Student: The target is Mmar10_0052, a UPF0235 protein from Alphaproteobacteria. The site spans two helices and their adjoining loops, and the binder is a nanobody, numbered sequentially rather than by an antibody scheme.

Target: MISVSSDAIAVQVRLAPGASRDCLAGSQADAAERHYLVARVRAIPEKGKANAALIALLARQLGIPKRDIDVIRGATSRMKTVRISANGPEQDRIVAQLEAFADERTPD

Starting binder: EVQLVESGGGLVQPGRSLTLSCAASGFISDLFFLGWYRQAPGKQRELVAAIFGERTYYADSVKGRFTISRDNAKNSIYLQMNSLRPEDTALYYCAAAMYYDRNFYWGQGTQVTVSS

Predicted structure:
Amino acid sequence: MISVSSDAIAVQVRLAPGASRDCLAGSQADAAERHYLVARVRAIPEKGKANAALIALLARQLGIPKRDIDVIRGATSRMKTVRISANGPEQDRIVAQLEAFADERTPD
Amino acid sequence: EVQLVESGGGLVQPGRSLTLSCAASGFISDLFFLGWYRQAPGKQRELVAAIFGERTYYADSVKGRFTISRDNAKNSIYLQMNSLRPEDTALYYCAAAMYYDRNFYWGQGTQVTVSS
Repeated sequence: MISVSSDAIAVQVRLAPGASRDCLAGSQADAAERHYLVARVRAIPEKGKANAALIALLARQLGIPKRDIDVIRGATSRMKTVRISANGPEQDRIVAQLEAFADERTPD
Repeated sequence: EVQLVESGGGLVQPGRSLTLSCAASGFISDLFFLGWYRQAPGKQRELVAAIFGERTYYADSVKGRFTISRDNAKNSIYLQMNSLRPEDTALYYCAAAMYYDRNFYWGQGTQVTVSS
């Protein structure tokens, strides 16, 4: 779900557009036992709008600028790879936040 | 500018408890991230526990034994450490960050030594 390099964090996200609210909603596993952070956004599933809403949601929840967050894979898919630019102790902070969001369970 | 000063470290026997404190010179209510890191000899600094928003984080090695808390009125952050083990021996640092600030504020550290 989360991988770390010297200057970035990559996180696997399952995006649910058209939701009643913007939120991070725990994690899910696929059939291959790969885990995804679940993100719900109110934005409709039009190209670009849902991705922009995902970036804004992550920026708010992680407390980092939008410019440091990119969707690098899956731009037209509900299953996305998001890159977050970070290094040093900031990486540890962001990983801890992402793990806490992944452990949260939200009914829907 | 925020200054952080840790206290409460010391030498204790395995199985005992300690409470670390971190006094801040600025308002901790303005800080987005509040955390405790530790660094054992020859090891990299690691995040042990953190508060961000209404959420907490604990490293697996300390879950169930350590509790982070804050007291905005006393402008302080605490780490309650129970059931201490020799592997908890380290220099413990208080760390904080403001919302959208890429810089961390660090304390000078307080030593915790767990030994018979």

Tutor: Every structure and outcome here comes from a computer model, not from measurement. Each variant is built on and compared with the best design so far, the incumbent.

Student: The binder's F52, in CDR2, rests against target A96, Q97 and A100. What does F52Y do?

Tutor: Predicted affinity falls, and the model cannot place the binder reliably. The added hydroxyl may fit poorly against this alanine-rich stretch of helix.

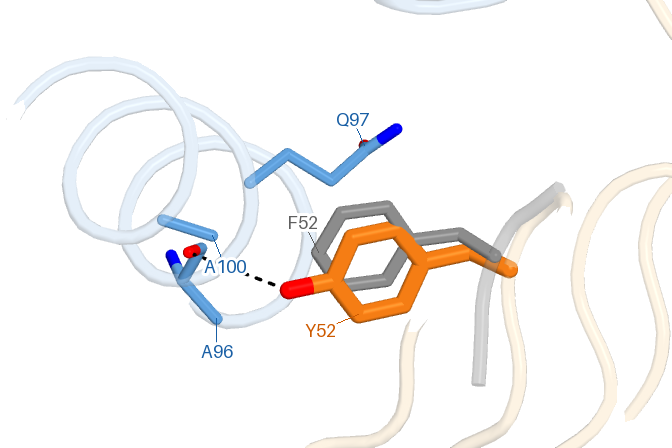
F52Y beside target A96, Q97 and A100, with the old side chain gray, the new one orange and target residues blue. Here and below, any dashes link polar atoms that lie close in one sampled model; some don't hold up in repeat predictions, and the text doesn't count them.

Student: Nearby, binder Y57 touches target A96. What about Y57R?

Tutor: It is predicted to be tolerated. Arginine touches target A96, E99 and A100 and forms salt bridges with E99 and D103. Exposed charge pairs may only just repay the cost of shedding water. The incumbent stays.

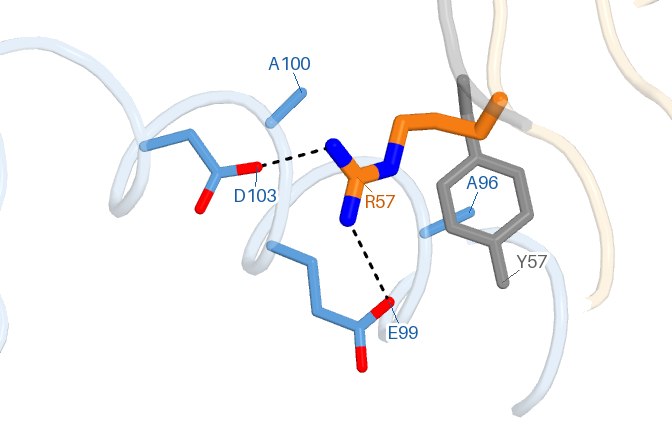
Y57R with target A96, E99, A100 and D103.

Student: Suppose F52S and Y57N replace both rings around target A96?

Tutor: That variant ranks lower, and its placement is uncertain. Small polar side chains probably cover the helix less well, though neither replacement can be blamed alone.

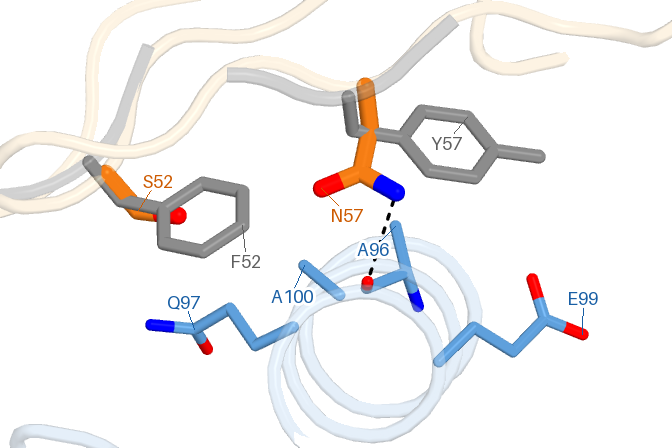
F52S and Y57N with target A96, Q97, E99 and A100.

Student: In CDR3, R102 forms salt bridges with target D68 and E90 and a hydrogen bond to the S85 backbone. How does R102G fare?

Tutor: Predicted affinity hardly moves. Glycine makes no lasting contact, while binder F32 picks up target R93. The arginine's polar links apparently bring little net benefit.

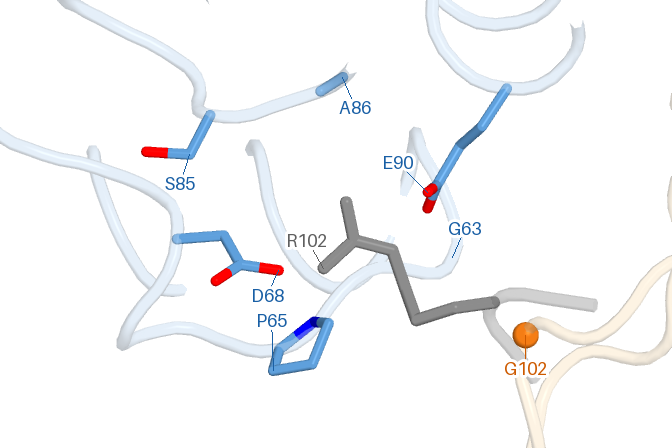
R102G near target D68, S85 and E90.

Student: Binder R55 touches target F101 and pairs with E104. What if R55M comes with R102Y?

Tutor: The rank is about the same. Methionine lies against target A100 and F101, and tyrosine against G63, I64 and P65. Binder F32 gains target R93, but binder Y99 and Y100 lose their hydrogen bonds to the target backbone. Gains and losses may cancel.

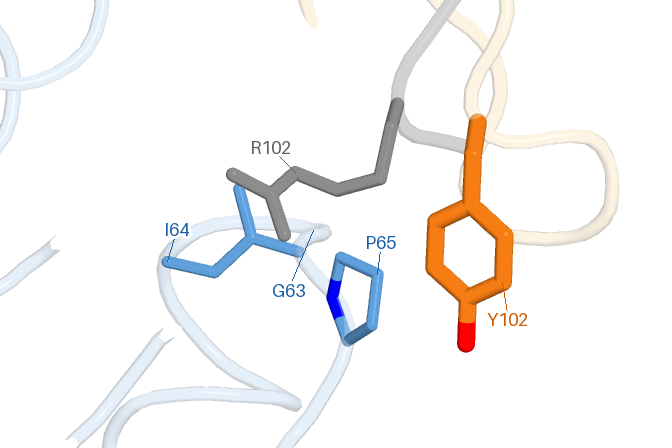
R102Y by target G63, I64 and P65, with the old binder overlaid on the new pose.

Student: Binder L34 has no stable target contact, while Y100 touches target G63 and I64. What follows from L34V with Y100F?

Tutor: By the model, binding is about as likely as before. V34 stays off the target, and phenylalanine keeps both contacts and the backbone hydrogen bond with G63, suggesting that the hydroxyl is dispensable.

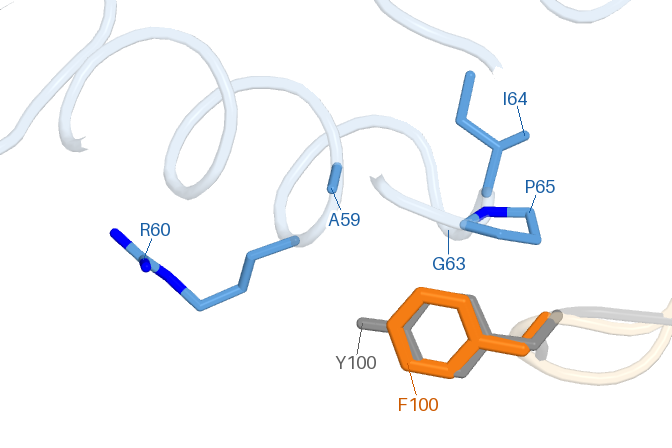
Y100F beside target R60, G63 and I64.

Student: Binder F104 sits against target P89, E90 and R93. How about F104Y together with Y57R?

Tutor: The pair is predicted to be tolerated, without gain. Tyrosine keeps the same neighbors, probably because the ring is preserved, and R57 pairs with target E99. Binder R102 loses some contact with target S85 and E90 and approaches the like-charged R67.

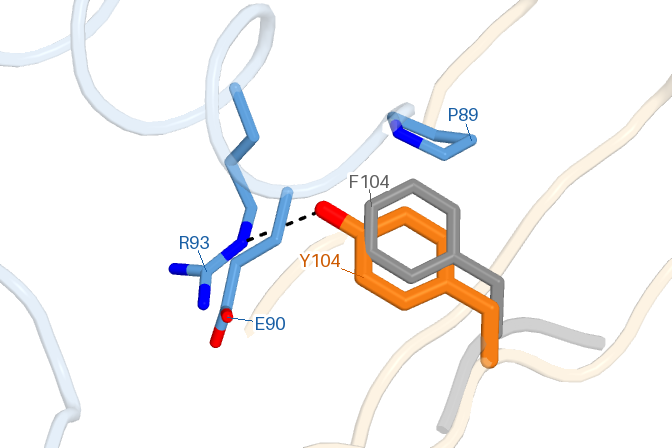
F104Y against target P89, E90 and R93.

Student: And if R55G and R102G remove both salt-bridging arginines?

Tutor: That is predicted to impair binding, and no dependable arrangement emerges. Since R102G alone is neutral, suspicion falls on R55G or the combination. Glycine may leave the loops too flexible.

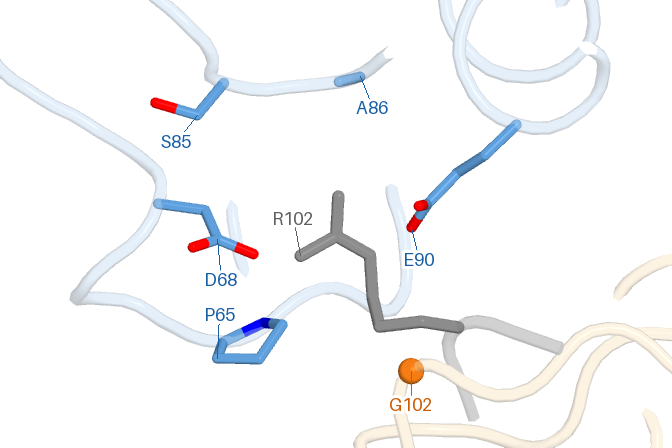
R102G with target P65, D68, S85 and E90.

Student: In CDR1, F33 leans on target R93. What happens with F33D plus R102M?

Tutor: Predicted affinity falls sharply, leaving no trustworthy contacts to read. Aspartate could in principle pair with arginine, but it lacks the broad face that a ring offers R93. That is a plausible cause, though R102M may contribute.

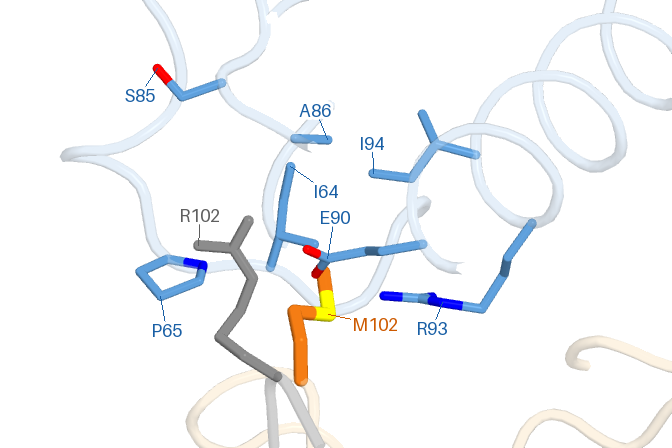
R102M overlaid on the incumbent's pose, near target P65, S85 and E90.

Student: F52M and F104E change the rings by target A100 and P89, respectively. What is the result?

Tutor: This variant is less likely to bind, by the model, and its position is unresolved. Two aromatic surfaces disappear, and glutamate might be repelled by target E90, but these effects cannot be separated.

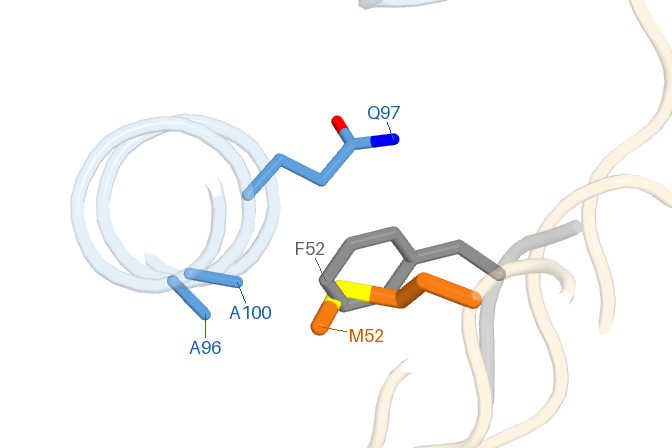
F52M beside target A96, Q97 and A100.

Student: Binder F32 touches target L62, G63 and Q97. What about F32V with F52W?

Tutor: It ranks higher and becomes the incumbent. V32 touches target G63, and its backbone hydrogen-bonds to Q97, while W52 covers Q97 and A100. Binder F33 gains target Q97 and binder R55 settles against E104, although Y99 loses its bond to target R60. Closer packing around Q97 may explain the gain, which belongs to the pair.

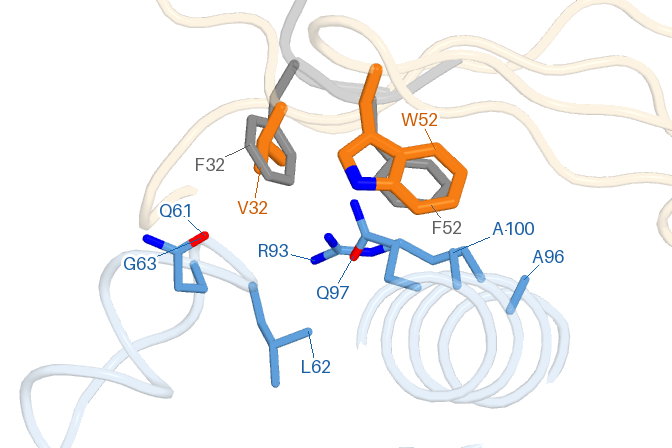
F32V and F52W with target L62, G63, Q97 and A100.

Student: From there, V32M and Y57D alter the binder's contacts with target G63 and A96. How do they do?

Tutor: They are predicted to be very damaging, and the model settles on no clear complex. Aspartate would sit near target E99 and D103, so repulsion is a reasonable guess. Methionine's share is unknown.

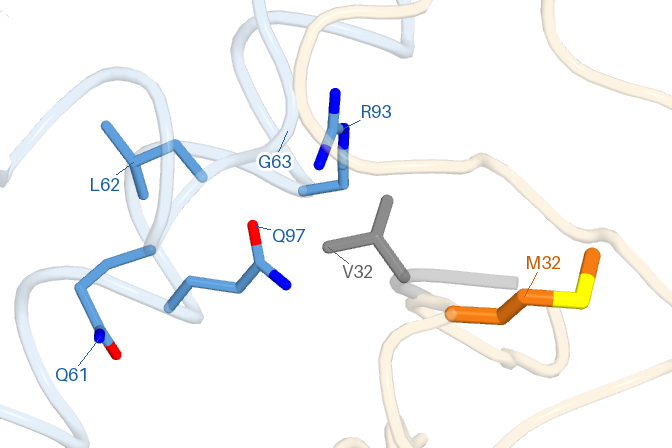
V32M overlaid on the incumbent's pose, near target G63, R93 and Q97.

Student: Binder R102 still reaches target D68, S85 and E90, and also touches P65. What does R102P do?

Tutor: Predicted affinity rises, so proline is carried forward. It only grazes target E90, and contacts do not explain the gain. Because glycine here is neutral in the starting design, proline may help by restricting the shape of CDR3.

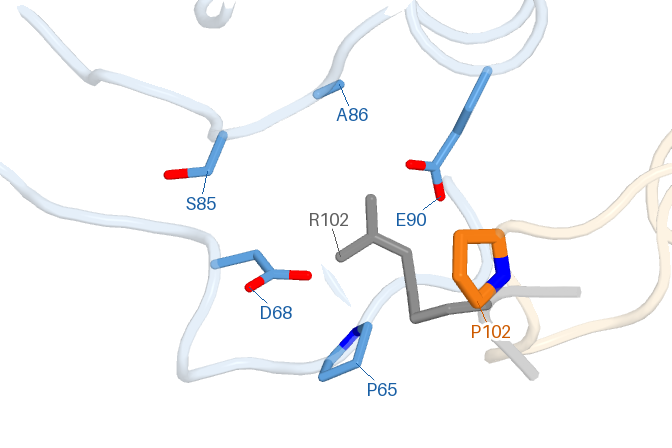
R102P near target P65, D68, S85 and E90.

Student: In this incumbent, V32 touches target R93 and bonds to Q97, while binder D101 brushes target G63. What about V32W with D101N?

Tutor: The variant ranks far higher and is the new incumbent. W32 spans target L62, G63, R93 and Q97, whereas N101 still just brushes G63. Binder Y37 trades target P89 for a hydrogen bond to D92, Y99 regains the target R60 backbone, and P102 rests on target E90. Tryptophan bridging both helices is an attractive explanation, but neither replacement is isolated.

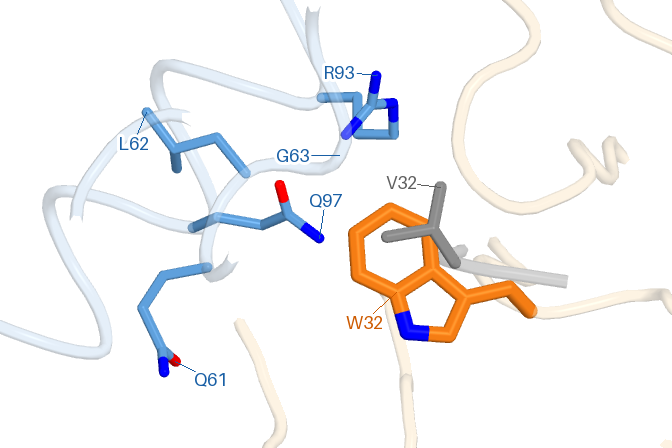
V32W among target L62, G63, R93 and Q97.

Student: Binder R55 lies against target F101 and forms its salt bridge with E104. How does R55T compare?

Tutor: Predicted affinity is essentially unchanged, so R55 stays. Threonine only skims target A100, binder Y37 returns from target D92 to P89, and binder P102 loosens from E90. The salt bridge seems to be optional.

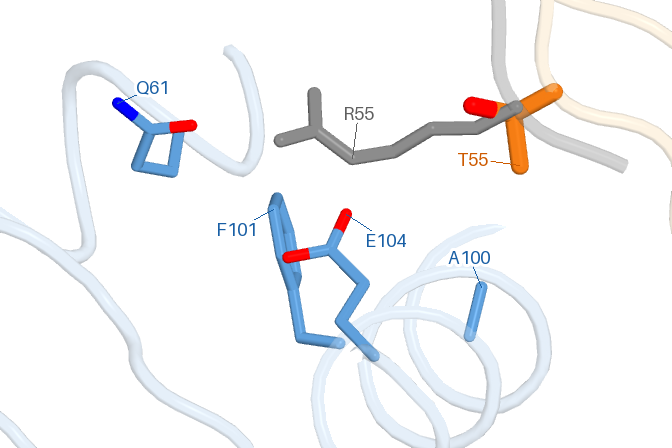
R55T near target A100, F101 and E104.

Student: What if R55D goes there, while W32Y changes the ring spanning the helices?

Tutor: Together they are predicted to impair binding severely, with no reliable geometry. Aspartate could repel target E104, and tyrosine may cover less surface than tryptophan. Either or both could matter.

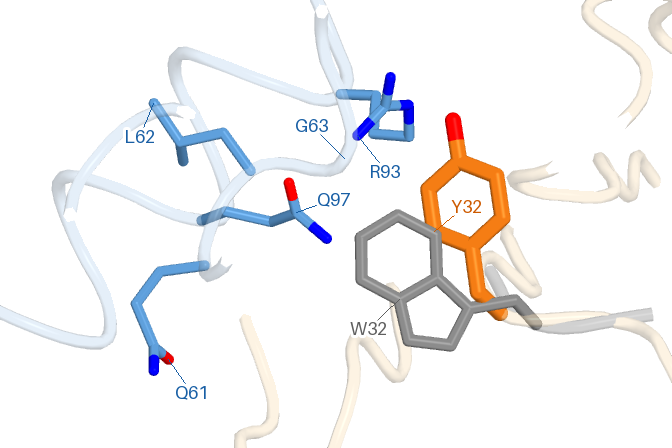
W32Y overlaid on the incumbent's pose, by target L62, G63, R93 and Q97.

Student: Binder F33 touches target R93 and Q97, and W52 touches Q97 and A100. What comes of F33E with W52F?

Tutor: It ranks far lower, and its contacts cannot be assigned. As with F33D, an acid replaces the ring beside R93. The smaller ring at 52 may cost packing too.

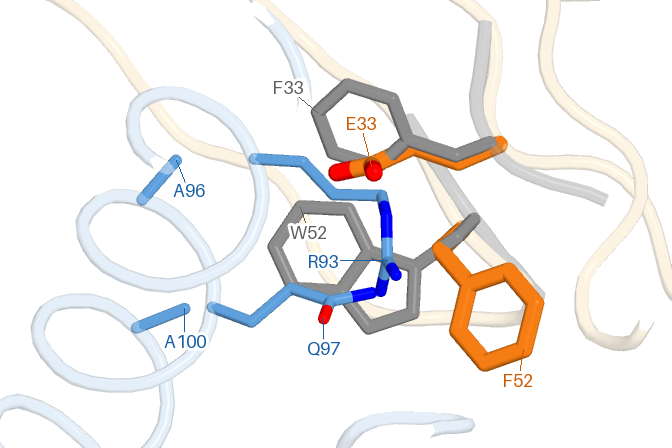
F33E and W52F overlaid on the incumbent's pose, by target R93, Q97 and A100.

Student: And W52Y alone, at that patch of target Q97 and A100?

Tutor: Predicted affinity drops steeply, and the binder's placement becomes doubtful. This single replacement shows that position 52 matters in the model. Tyrosine trails phenylalanine earlier and tryptophan here, so the patch probably prefers a broad ring without a hydroxyl.

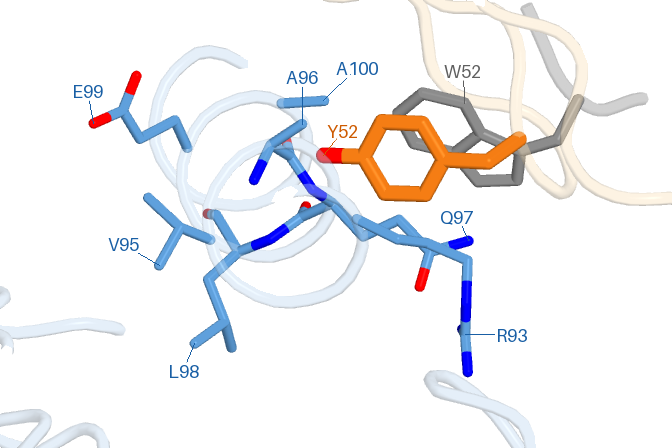
W52Y overlaid on the incumbent's pose, by target A96, Q97 and A100.

Student: Binder F33 and F104 both touch target R93. What about F33L with F104R?

Tutor: By the model, this variant is much less likely to bind, and no convincing complex forms. Target R93 would lose two aromatic neighbors and gain a like charge, which may outweigh any attraction to E90. The separate effects are unknown.

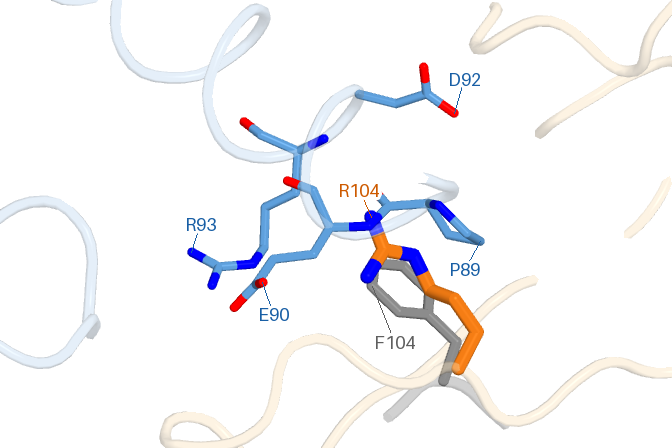
F104R overlaid on the incumbent's pose, by target P89, E90, D92 and R93.

Student: Which design ranks highest overall?

Tutor: The incumbent carrying F32W, F52W, D101N and R102P. It ranks far above the start, and the model is confident of its interface.

Final binder: EVQLVESGGGLVQPGRSLTLSCAASGFISDLWFLGWYRQAPGKQRELVAAIWGERTYYADSVKGRFTISRDNAKNSIYLQMNSLRPEDTALYYCAAAMYYNPNFYWGQGTQVTVSS

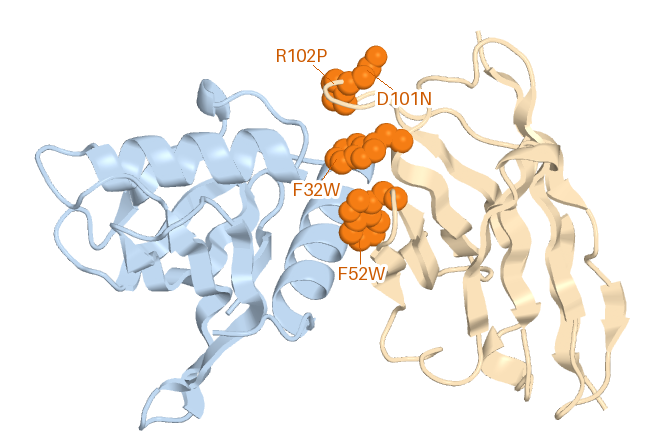
The final complex, with the target pale blue, the binder pale orange and side chains that differ from the start as orange spheres.

Student: So what does this target want from a binder?

Tutor: The predictions favor aromatic cover over its helices. That means tryptophan at binder 32, reaching from target L62 to Q97, tryptophan at 52 over Q97 and A100, and rings at 33 and 104 around target R93. The evidence is most direct at 52, since the others change only in pairs.

In CDR3, they favor proline at 102 and accept either tyrosine or phenylalanine at 100, where the backbone bonds to target G63. N101 accompanies W32, with its own contribution unknown. Binder Y37, L47 and W106 complete the interface at target P89 and D92, but are never varied.

Salt bridges from binder 55, 57 and 102 bring little predicted benefit. The predictions argue against tyrosine at 52 and, less directly, against acids at 33, 55 or 57, glycine at 55, and giving up the rings at 33, 52 or 104.